# Design review: a minibinder for a Planococcus thiol-disulfide isomerase/thioredoxin

Target, a thiol-disulfide isomerase/thioredoxin from Planococcus (possibly one domain of it): MKSKGVVFVQQLATMDEVKLFEASPDLNFLYVLTTGCGVCHALLPQIEEVFAEYPNIQTRQVNAADISELAGHLSIFTAPVLILFSDGKEILREARFVHIDEFDQKIAKIYKGFYS

Starting minibinder, 94 residues: MKEPFNKTYIIKDEDGNELMRIKLTLEYDEDDEDNAVGRIRKYYADDEDEPEDIGPPFRGPLKEQLKEVKDMEKFLKKALKNYFDKPVTVEIEN

Predicted complex (target, then binder):
């Protein structure tokens, strides 16, 4: 029933929601996309597969077109952007040209260290 | 010979003060002109620090990279207009 295709259930809609998510305890992953981004939509299923293996990482997505302050707040110059936060601090970032196997390896290492 | 893509996006406030520059470039690969190497760099006007690379350089066939930088330009123009949470203009230099 669970464990299949349910990684990015909730989209954040406001800057306040983004800031609260960043500051949440433990590991939090944010997928930043924008309207009309084919690369974003092509990559998303692969990212969902990655995070299916790390259930303790909370995941959210946000559309940069919905929140005008987002680019300045997170230093967003391209889309998509993949950001992992640990206790309010950004510890990993990938942008647009994502090597999914290398990204997975980085997440696995961080997850193991955090939840070992 | 001119690089295949070289644009600077200069962000200014309503008084004309420069706030930031983004430079997006695409150059021919030294060994093969059918390939290209792209870079995006950020400069702050109120900071004397060196420019920041925005991610690693990206590489690939020239035709594909030209398409990619044009898509990146579309996003960048939108993102820069809203970057500073106040009205700005974005000027483009080739």
């Amino acid at each position: 029933m669970k464990s299949k295709g349910v990684v990015f259930v909730q989209q954040l809609a406001t800057m306040d929601e983004v800031k609260l998510f960043e500051a949440s305890p433990d590991l939090n992953f944010l997928y930043v996309l924008t309207t009309g981004c084919g690369v974003c939509h092509a990559l998303l299923p692969q990212i969902e597969e990655v995070f299916a293996e790390y259930p303790n990482i909370q995941t959210r997505q946000v559309n940069a077109a919905d929140i005008s302050e987002l680019a300045g707040h997170l230093s967003i110059f391209t889309a998509p952007v993949l950001i992992l936060f640990s206790d309010g601090k950004e510890i990993l970032r990938e942008a647009r040209f994502v090597h999914i196997d290398e990204f997975d390896q980085k997440i696995a290492k961080i997850y193991k260290g955090f939840y070992s | 010979m001119k690089e295949p893509f070289n644009k600077t996006y200069i962000i200014k406030d309503e008084d004309g003060n420069e706030l930031m520059r983004i430079k997006l470039t695409l150059e021919y690969d030294e060994d093969d002109e059918d390939n290209a190497v792209g870079r995006i760099r950020k400069y702050y006007a109120d900071d004397e620090d060196e420019p920041e690379d925005i991610g690693p350089p990206f590489r690939g066939p020239l035709k594909e990279q030209l398409k990619e930088v044009k898509d990146m330009e579309k996003f960048l123009k939108k993102a820069l207009k809203n970057y500073f949470d106040k009205p700005v203009t974005v000027e483009i230099e080739n």

All structures and effects on binding here are computed predictions, not measurements.

## Trial 1: D71E

Versus the starting design, which serves as the first reference, the D71E variant is predicted to be about an equally good binder. In the binder's helix, D71 forms a salt bridge with target R96. Glutamate keeps the negative charge and adds a methylene, but it is modelled without that bridge and only grazes target G36.

The level result suggests that this ion pair is dispensable here, perhaps because binder E68 also pairs with R96. The edit is not kept.

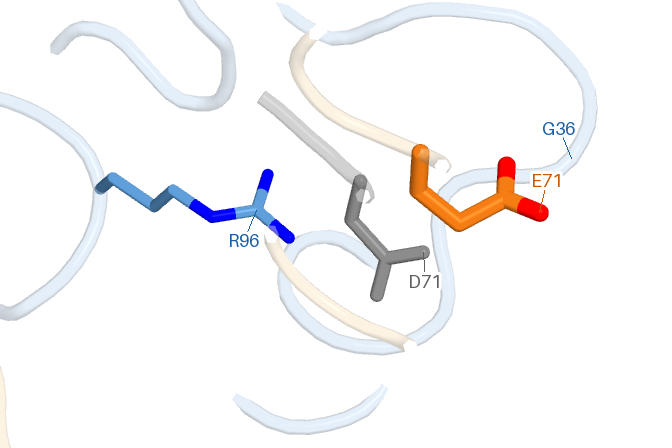
Binder edit D71E near target G36 and R96, with the old side chain in gray, the new one in orange and target residues in blue. The close-ups each come from a single predicted structure, whose polar contacts are dashed; a bond that most other predictions lack is treated as absent in the text.

## Trial 2: Y83S

The Y83S variant is predicted to bind the target far worse. Binder Y83 sits in the loop after the helix and lies against target A71, G72, S75 and F77. With serine there, the binder cannot be placed on the target with confidence.

Alanine and glycine leave a surface that a flat ring can approach closely. Serine keeps a hydroxyl but has neither the ring nor its reach, so it probably leaves that surface uncovered. Y83 stays.

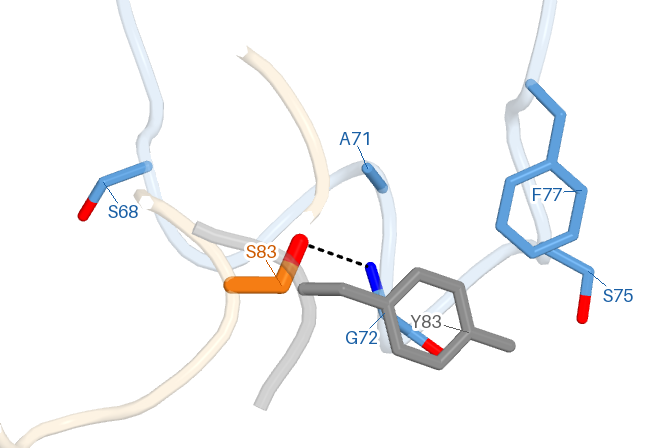
Binder edit Y83S, shown with target S68, A71, G72, S75 and F77.

## Trial 3: E68Y

E68Y renders the binder much less potent in the prediction. Binder E68, in the helix, makes a salt bridge with target R96 and rests against the neighbouring F97. The tyrosine variant has no reliable modelled complex.

Tyrosine removes the charge and puts a bulky ring where a flexible chain fits, and either change could be responsible. Set beside trial 1, the result suggests that E68 is the more important of the acidic partners of R96. The reference is unchanged.

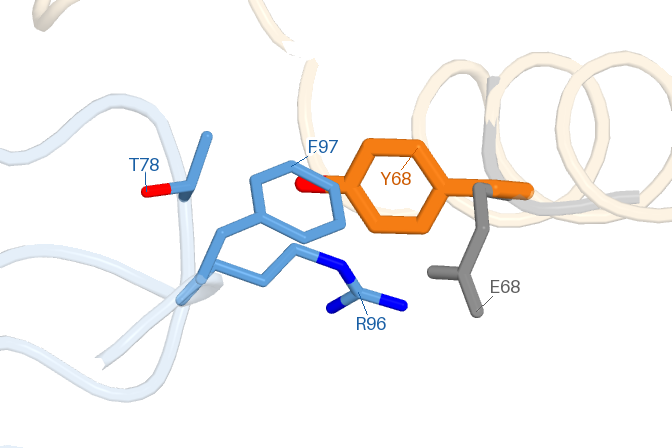
Binder edit E68Y, laid onto the earlier design's pose, with target T78, R96 and F97.

## Trial 4: D85Q

For the D85Q variant, predicted affinity for the target rises relative to the reference. Binder D85, in a loop just beyond Y83, has no stable contact with the target. Glutamine at this position lies against target E69.

The edit removes a negative charge near an acidic target residue and supplies a longer, neutral side chain that can hydrogen bond. Reduced repulsion and added contact are both plausible sources of the gain. D85Q is carried forward in the new reference.

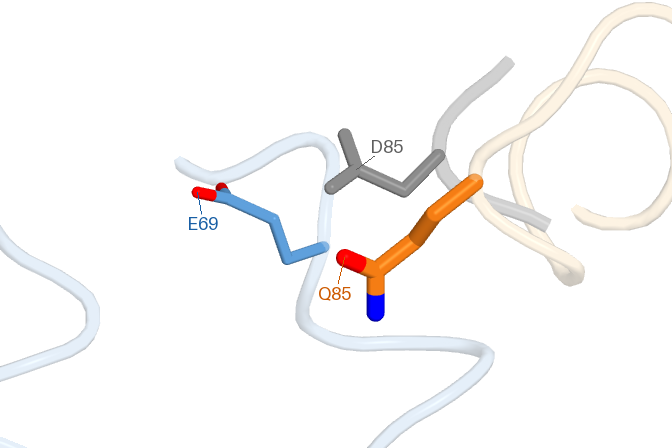
Binder edit D85Q beside target E69.

## Trial 5: N82F

For N82F, computed binding to the target is much lower. Binder N82 lies late in the helix and touches S68, in a target loop. With phenylalanine, the prediction does not settle on a trustworthy binding arrangement.

A small amide suits contact with a serine, whereas a large nonpolar ring needs more room and offers the hydroxyl no good partner. Size or polarity may therefore be the problem, though there is no dependable structure to confirm either. N82 is retained.

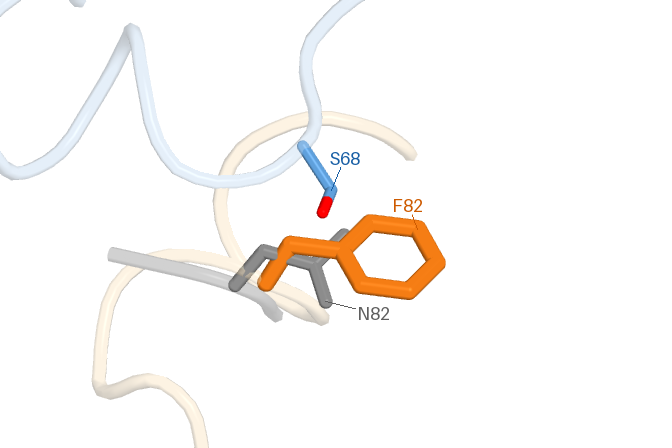
Binder edit N82F beside target S68.

## Trial 6: N82H

Versus the reference, the N82H variant is predicted to be the weaker binder. Histidine touches target S68 just as asparagine does, so the contacts alone do not explain the decline.

The penalty is milder than for phenylalanine, which would fit histidine's smaller, more polar ring. Keeping the contact with S68 is apparently not enough, and the edit is dropped.

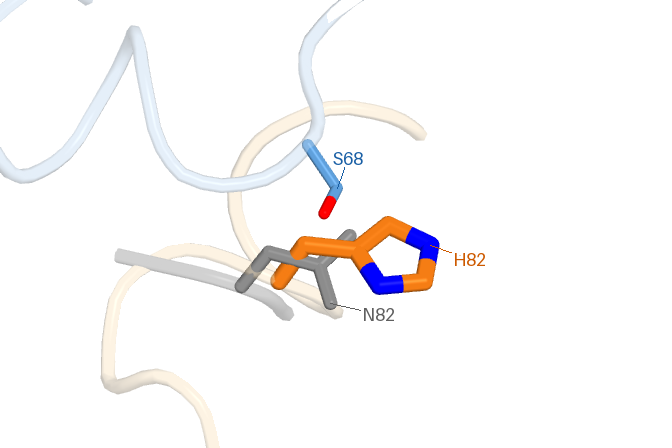
Binder edit N82H next to target S68.

## Trial 7: A79F

The A79F variant is expected to bind the target better. Binder A79, in the helix, only brushes target A71 and I76. Phenylalanine reaches much further, contacting target T34, A64, A71, I76, F77, T78 and the target's own A79.

Binder F75, one helical turn away, changes partners as well. It gives up target A64, I76 and F77 and picks up G36 and C37. The likely explanation is that the new ring fills a largely nonpolar space that alanine leaves open, so the two phenylalanines together cover the surface more fully. A79F joins D85Q in the reference.

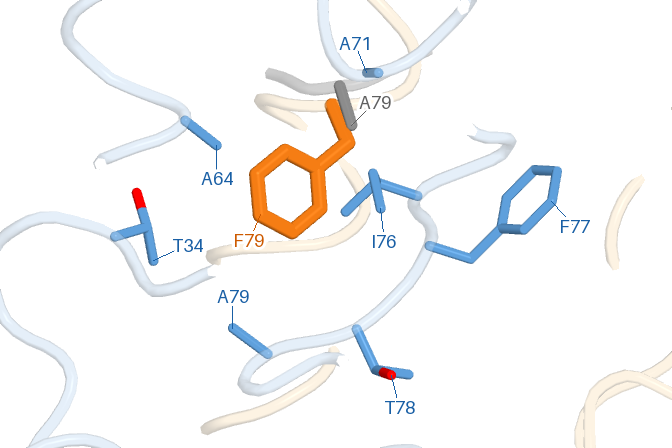
Binder edit A79F among target T34, A64, A71, I76, F77, T78 and A79.

## Trial 8: F75R

F75R leaves the binder far less potent at binding the target, according to the prediction. In the reference, the ring of binder F75 lies over the target loop formed by T34, G36 and C37. The arginine variant yields no dependable docked structure.

This stretch of small, uncharged residues probably favors a flat, nonpolar cover. Arginine brings a charge that is costly to shield from water, and it does so in the neighbourhood of target R96, which is also positive. F75 stays.

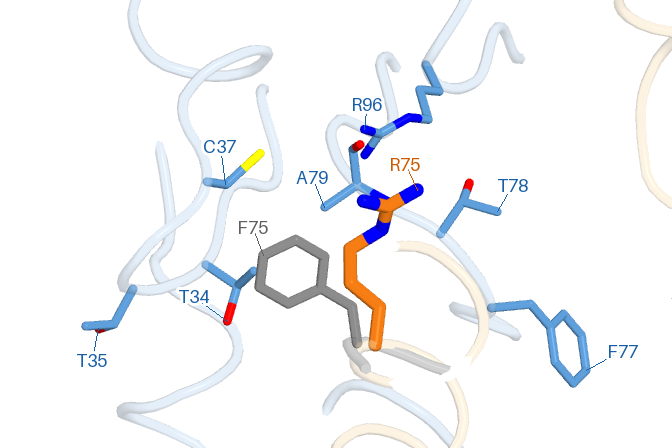
Binder edit F75R, laid onto the earlier design's pose, with target residues including T34, T35, C37 and R96.

## Trial 9: F58W and Y83L

For the variant with F58W and Y83L, modelled affinity falls sharply relative to the reference. Binder F58, on the fourth strand, contacts target F97. Binder Y83 covers target A71, G72, S75 and F77, and in the current reference it also hydrogen bonds to S75. With both replaced, the binder's position on the target is uncertain.

Tryptophan may be too large beside F97, while leucine loses both the flat ring and the hydroxyl of tyrosine. The result agrees with the sensitivity of position 83 in trial 2, but it cannot be assigned to either edit alone. Neither is kept.

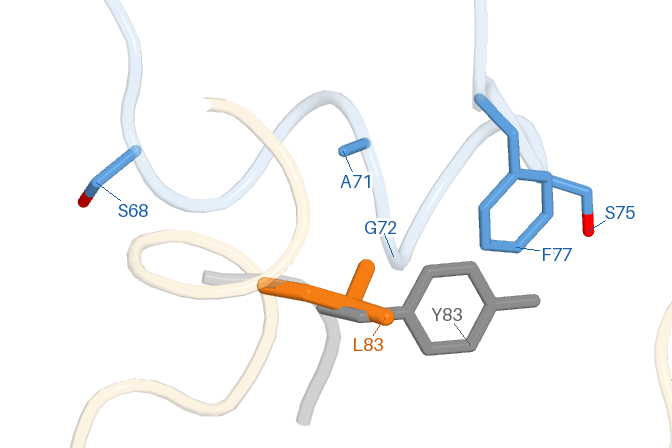
The Y83L edit of this binder variant, with target S68, A71, G72, S75 and F77.

## Trial 10: M72Y and N82Q

For M72Y with N82Q, predicted binding is much lower. Both positions are in the binder's helix, where M72 lies against target R96 and F97, and N82 against target S68. No credible complex emerges for the variant.

Tyrosine replaces a pliable chain with a broad, rigid ring, and glutamine lengthens a side chain at a position already sensitive to replacement. Either could disturb the seating of the helix, and this trial does not separate them. The reference stands.

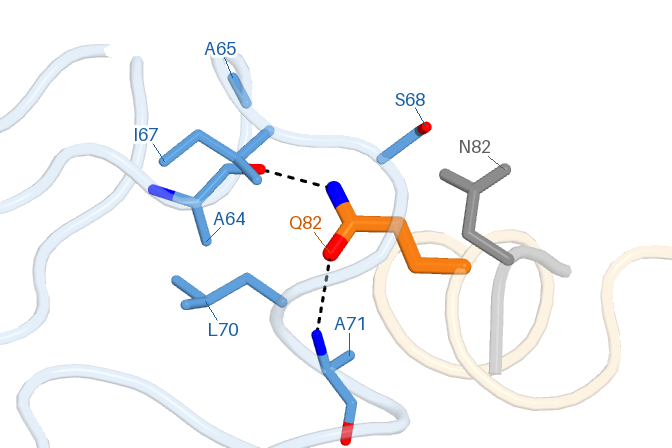
The N82Q edit of this binder variant, with target residues including A64, S68 and A71.

## Trial 11: F75D

Versus the reference, the F75D variant is predicted to be a much weaker binder. The contacts of binder F75 with target T34, G36 and C37 give way to a salt bridge between the aspartate and target R96. The binder also shifts on the target, and its N82 loses touch with target S68.

The new ion pair apparently does not make up for the lost ring and the altered seating. Since charges of both signs fare badly at position 75, the common cause is probably the loss of nonpolar cover. The edit is dropped.

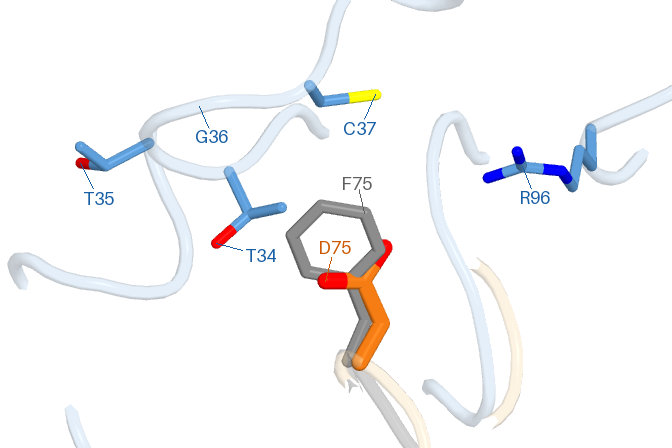
Binder edit F75D, shown with target T34, T35, G36, C37 and R96.

## Trial 12: I40L

The I40L variant binds the target better in the prediction. Binder I40, on the third strand, makes only glancing contact with target T78. Leucine remains at the margin of contact but approaches both T78 and F77.

The two side chains have the same size and differ in where they branch. Leucine's shape may fit better against this target loop or within the binder itself, although such light contacts explain the gain only in part. I40L is carried forward with D85Q and A79F.

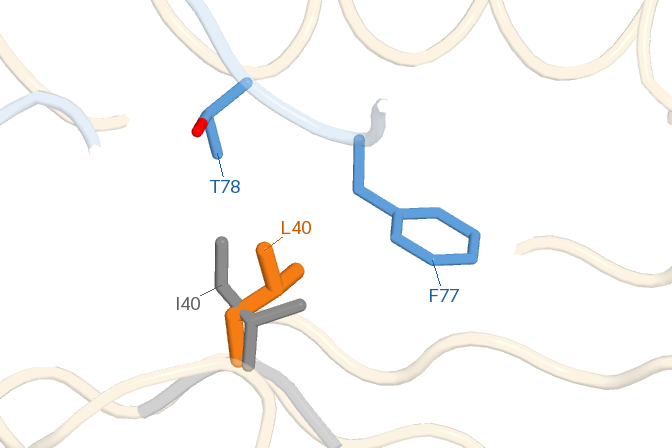
Binder edit I40L near target F77 and T78.

## Trial 13: Q85G

Q85G is predicted to make the binder far less potent. In the reference, binder Q85 lies against target E69 and hydrogen bonds to the backbone of target S68. Glycine holds no lasting contact, and binder F79 also loses its contact with target A64.

Glycine, like glutamine, is uncharged, so the benefit in trial 4 probably involves more than removing an acid. The glutamine side chain seems to secure this edge of the interface, and glycine may also loosen the binder's loop. Q85 stays.

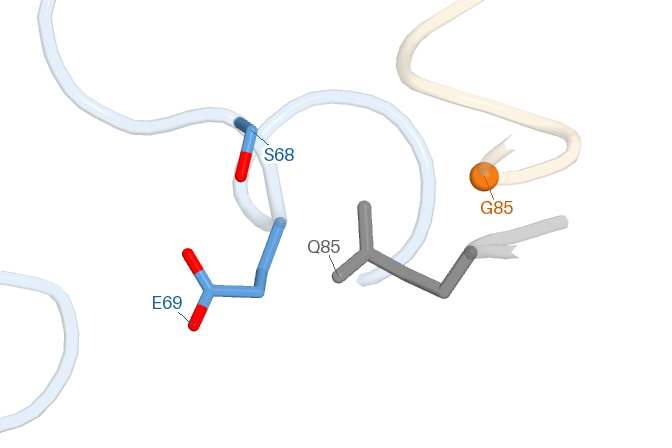
Binder edit Q85G, shown with target S68 and E69.

## Trial 14: N17E

For the N17E variant, computed affinity drops steeply relative to the reference. Position 17 lies in a binder loop, and neither asparagine nor glutamate keeps a contact with the target there.

The contacts do not explain this result. An effect on the loop's shape or on the binder's charge is possible, as this stretch is already acidic, but that is conjecture. The edit is not kept.

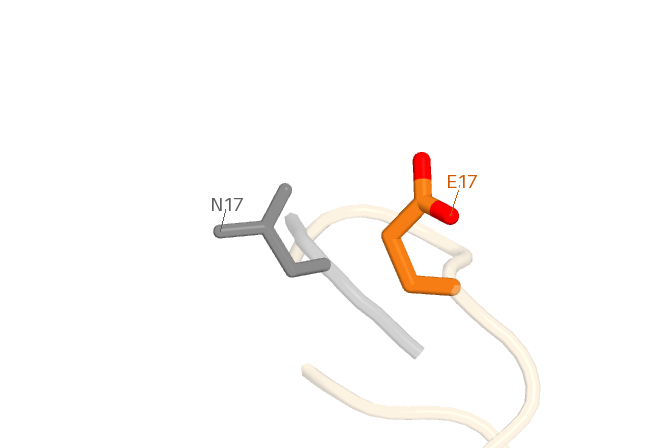
Binder edit N17E, with no target residue close enough to be drawn.

## Trial 15: D71E and M72Q

For D71E with M72Q, predicted binding to the target is higher. Binder E71 this time preserves the salt bridge that D71 makes with target R96. Binder M72 contacts target R96 and F97, whereas Q72 stays against R96, leaves F97 and hydrogen bonds to target T78.

Elsewhere, binder L40 settles against target T78 and binder P56 meets target F97, while binder F79 loses contact with target A79. Glutamine is about as long and flexible as methionine, and its amide offers a plausible source of the gain. However, M72Q is not tested alone, and the level result for D71E comes from an earlier background, so the credit belongs to the pair. Both edits enter the reference.

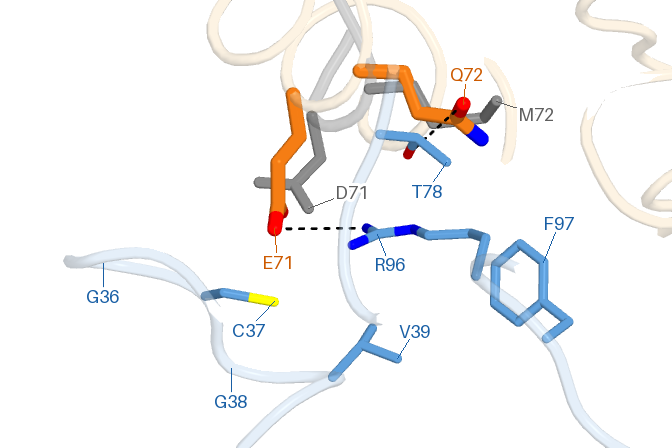
Binder edits M72Q and D71E, with target residues including G36, T78, R96 and F97.

## Trial 16: N82Y

Versus the reference, the N82Y variant is expected to be by far the weaker binder. Tyrosine still touches target S68, but contacts change further along the binder's helix. E71 loses its salt bridge with target R96, and Q72 its hydrogen bond to target T78. Binder F75 leaves target C37 and gains I76, F77 and T78.

The ring may be nudging the whole helix out of its favored position. Phenylalanine, histidine and tyrosine all rank below asparagine here, which points to bulk or shape more than to polarity alone. N82 is retained.

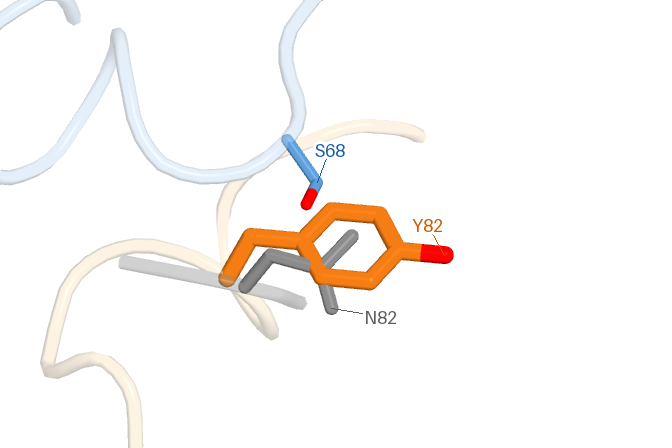
Binder edit N82Y beside target S68.

## Trial 17: L40Y

The L40Y variant is predicted to bind the target much worse. Binder L40 now sits firmly against target T78, whereas tyrosine only skims F77 and T78. Binder P56 loses its contact with target F97, and binder Q72 loses its hydrogen bond to T78.

The larger residue thus makes less contact, probably because it does not fit the space and disturbs its neighbours. Together with trial 12, this suggests that position 40 is selective for both size and shape. L40 stays.

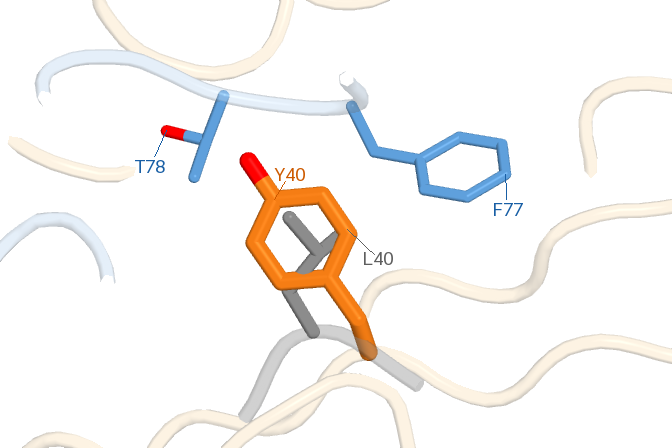
Binder edit L40Y near target F77 and T78.

## The resulting design

The best design overall is the reference from trial 15, carrying I40L, D71E, M72Q, A79F and D85Q. It is predicted to bind far better than the starting design, and its interface is modelled with confidence.

Final sequence: MKEPFNKTYIIKDEDGNELMRIKLTLEYDEDDEDNAVGRLRKYYADDEDEPEDIGPPFRGPLKEQLKEVKEQEKFLKKFLKNYFQKPVTVEIEN

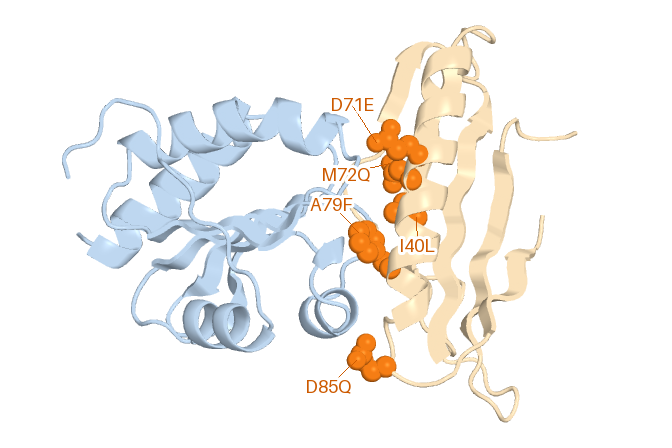
The whole final complex, with the target in pale blue, the binder in pale orange and the side chains that differ from the start as orange spheres.

## What this target wants from a binder

The predictions favor a nonpolar centre built around target F77, which contacts binder M20, I22, K42, I54, L76, F79, L80 and Y83. Of these, only positions 79 and 83 are varied, and both do best with aromatic rings. F79 reaches across to target T34 and A64, while Y83 covers A71 and G72 and hydrogen bonds to S75. Phenylalanine is also favored at binder position 75, over target T34, G36 and C37, and leucine at position 40, against target T78.

Around that centre, the predictions favor well-matched polar side chains. Binder E68 pairs with target R96, and the E71 and Q72 combination engages R96 and T78, with binder P56 and F58 against target F97. At the other end, a small asparagine at position 82 suits target S68, and a neutral glutamine at 85 reaches the S68 backbone and E69.

The changes to avoid, by the same predictions, are a charge at binder position 75, loss of the ring at 83, aspartate or glycine at 85, and the unexplained N17E. Added aromatic bulk is favored at position 79, where there appears to be room to fill, and disfavored at 40, 68 and 82.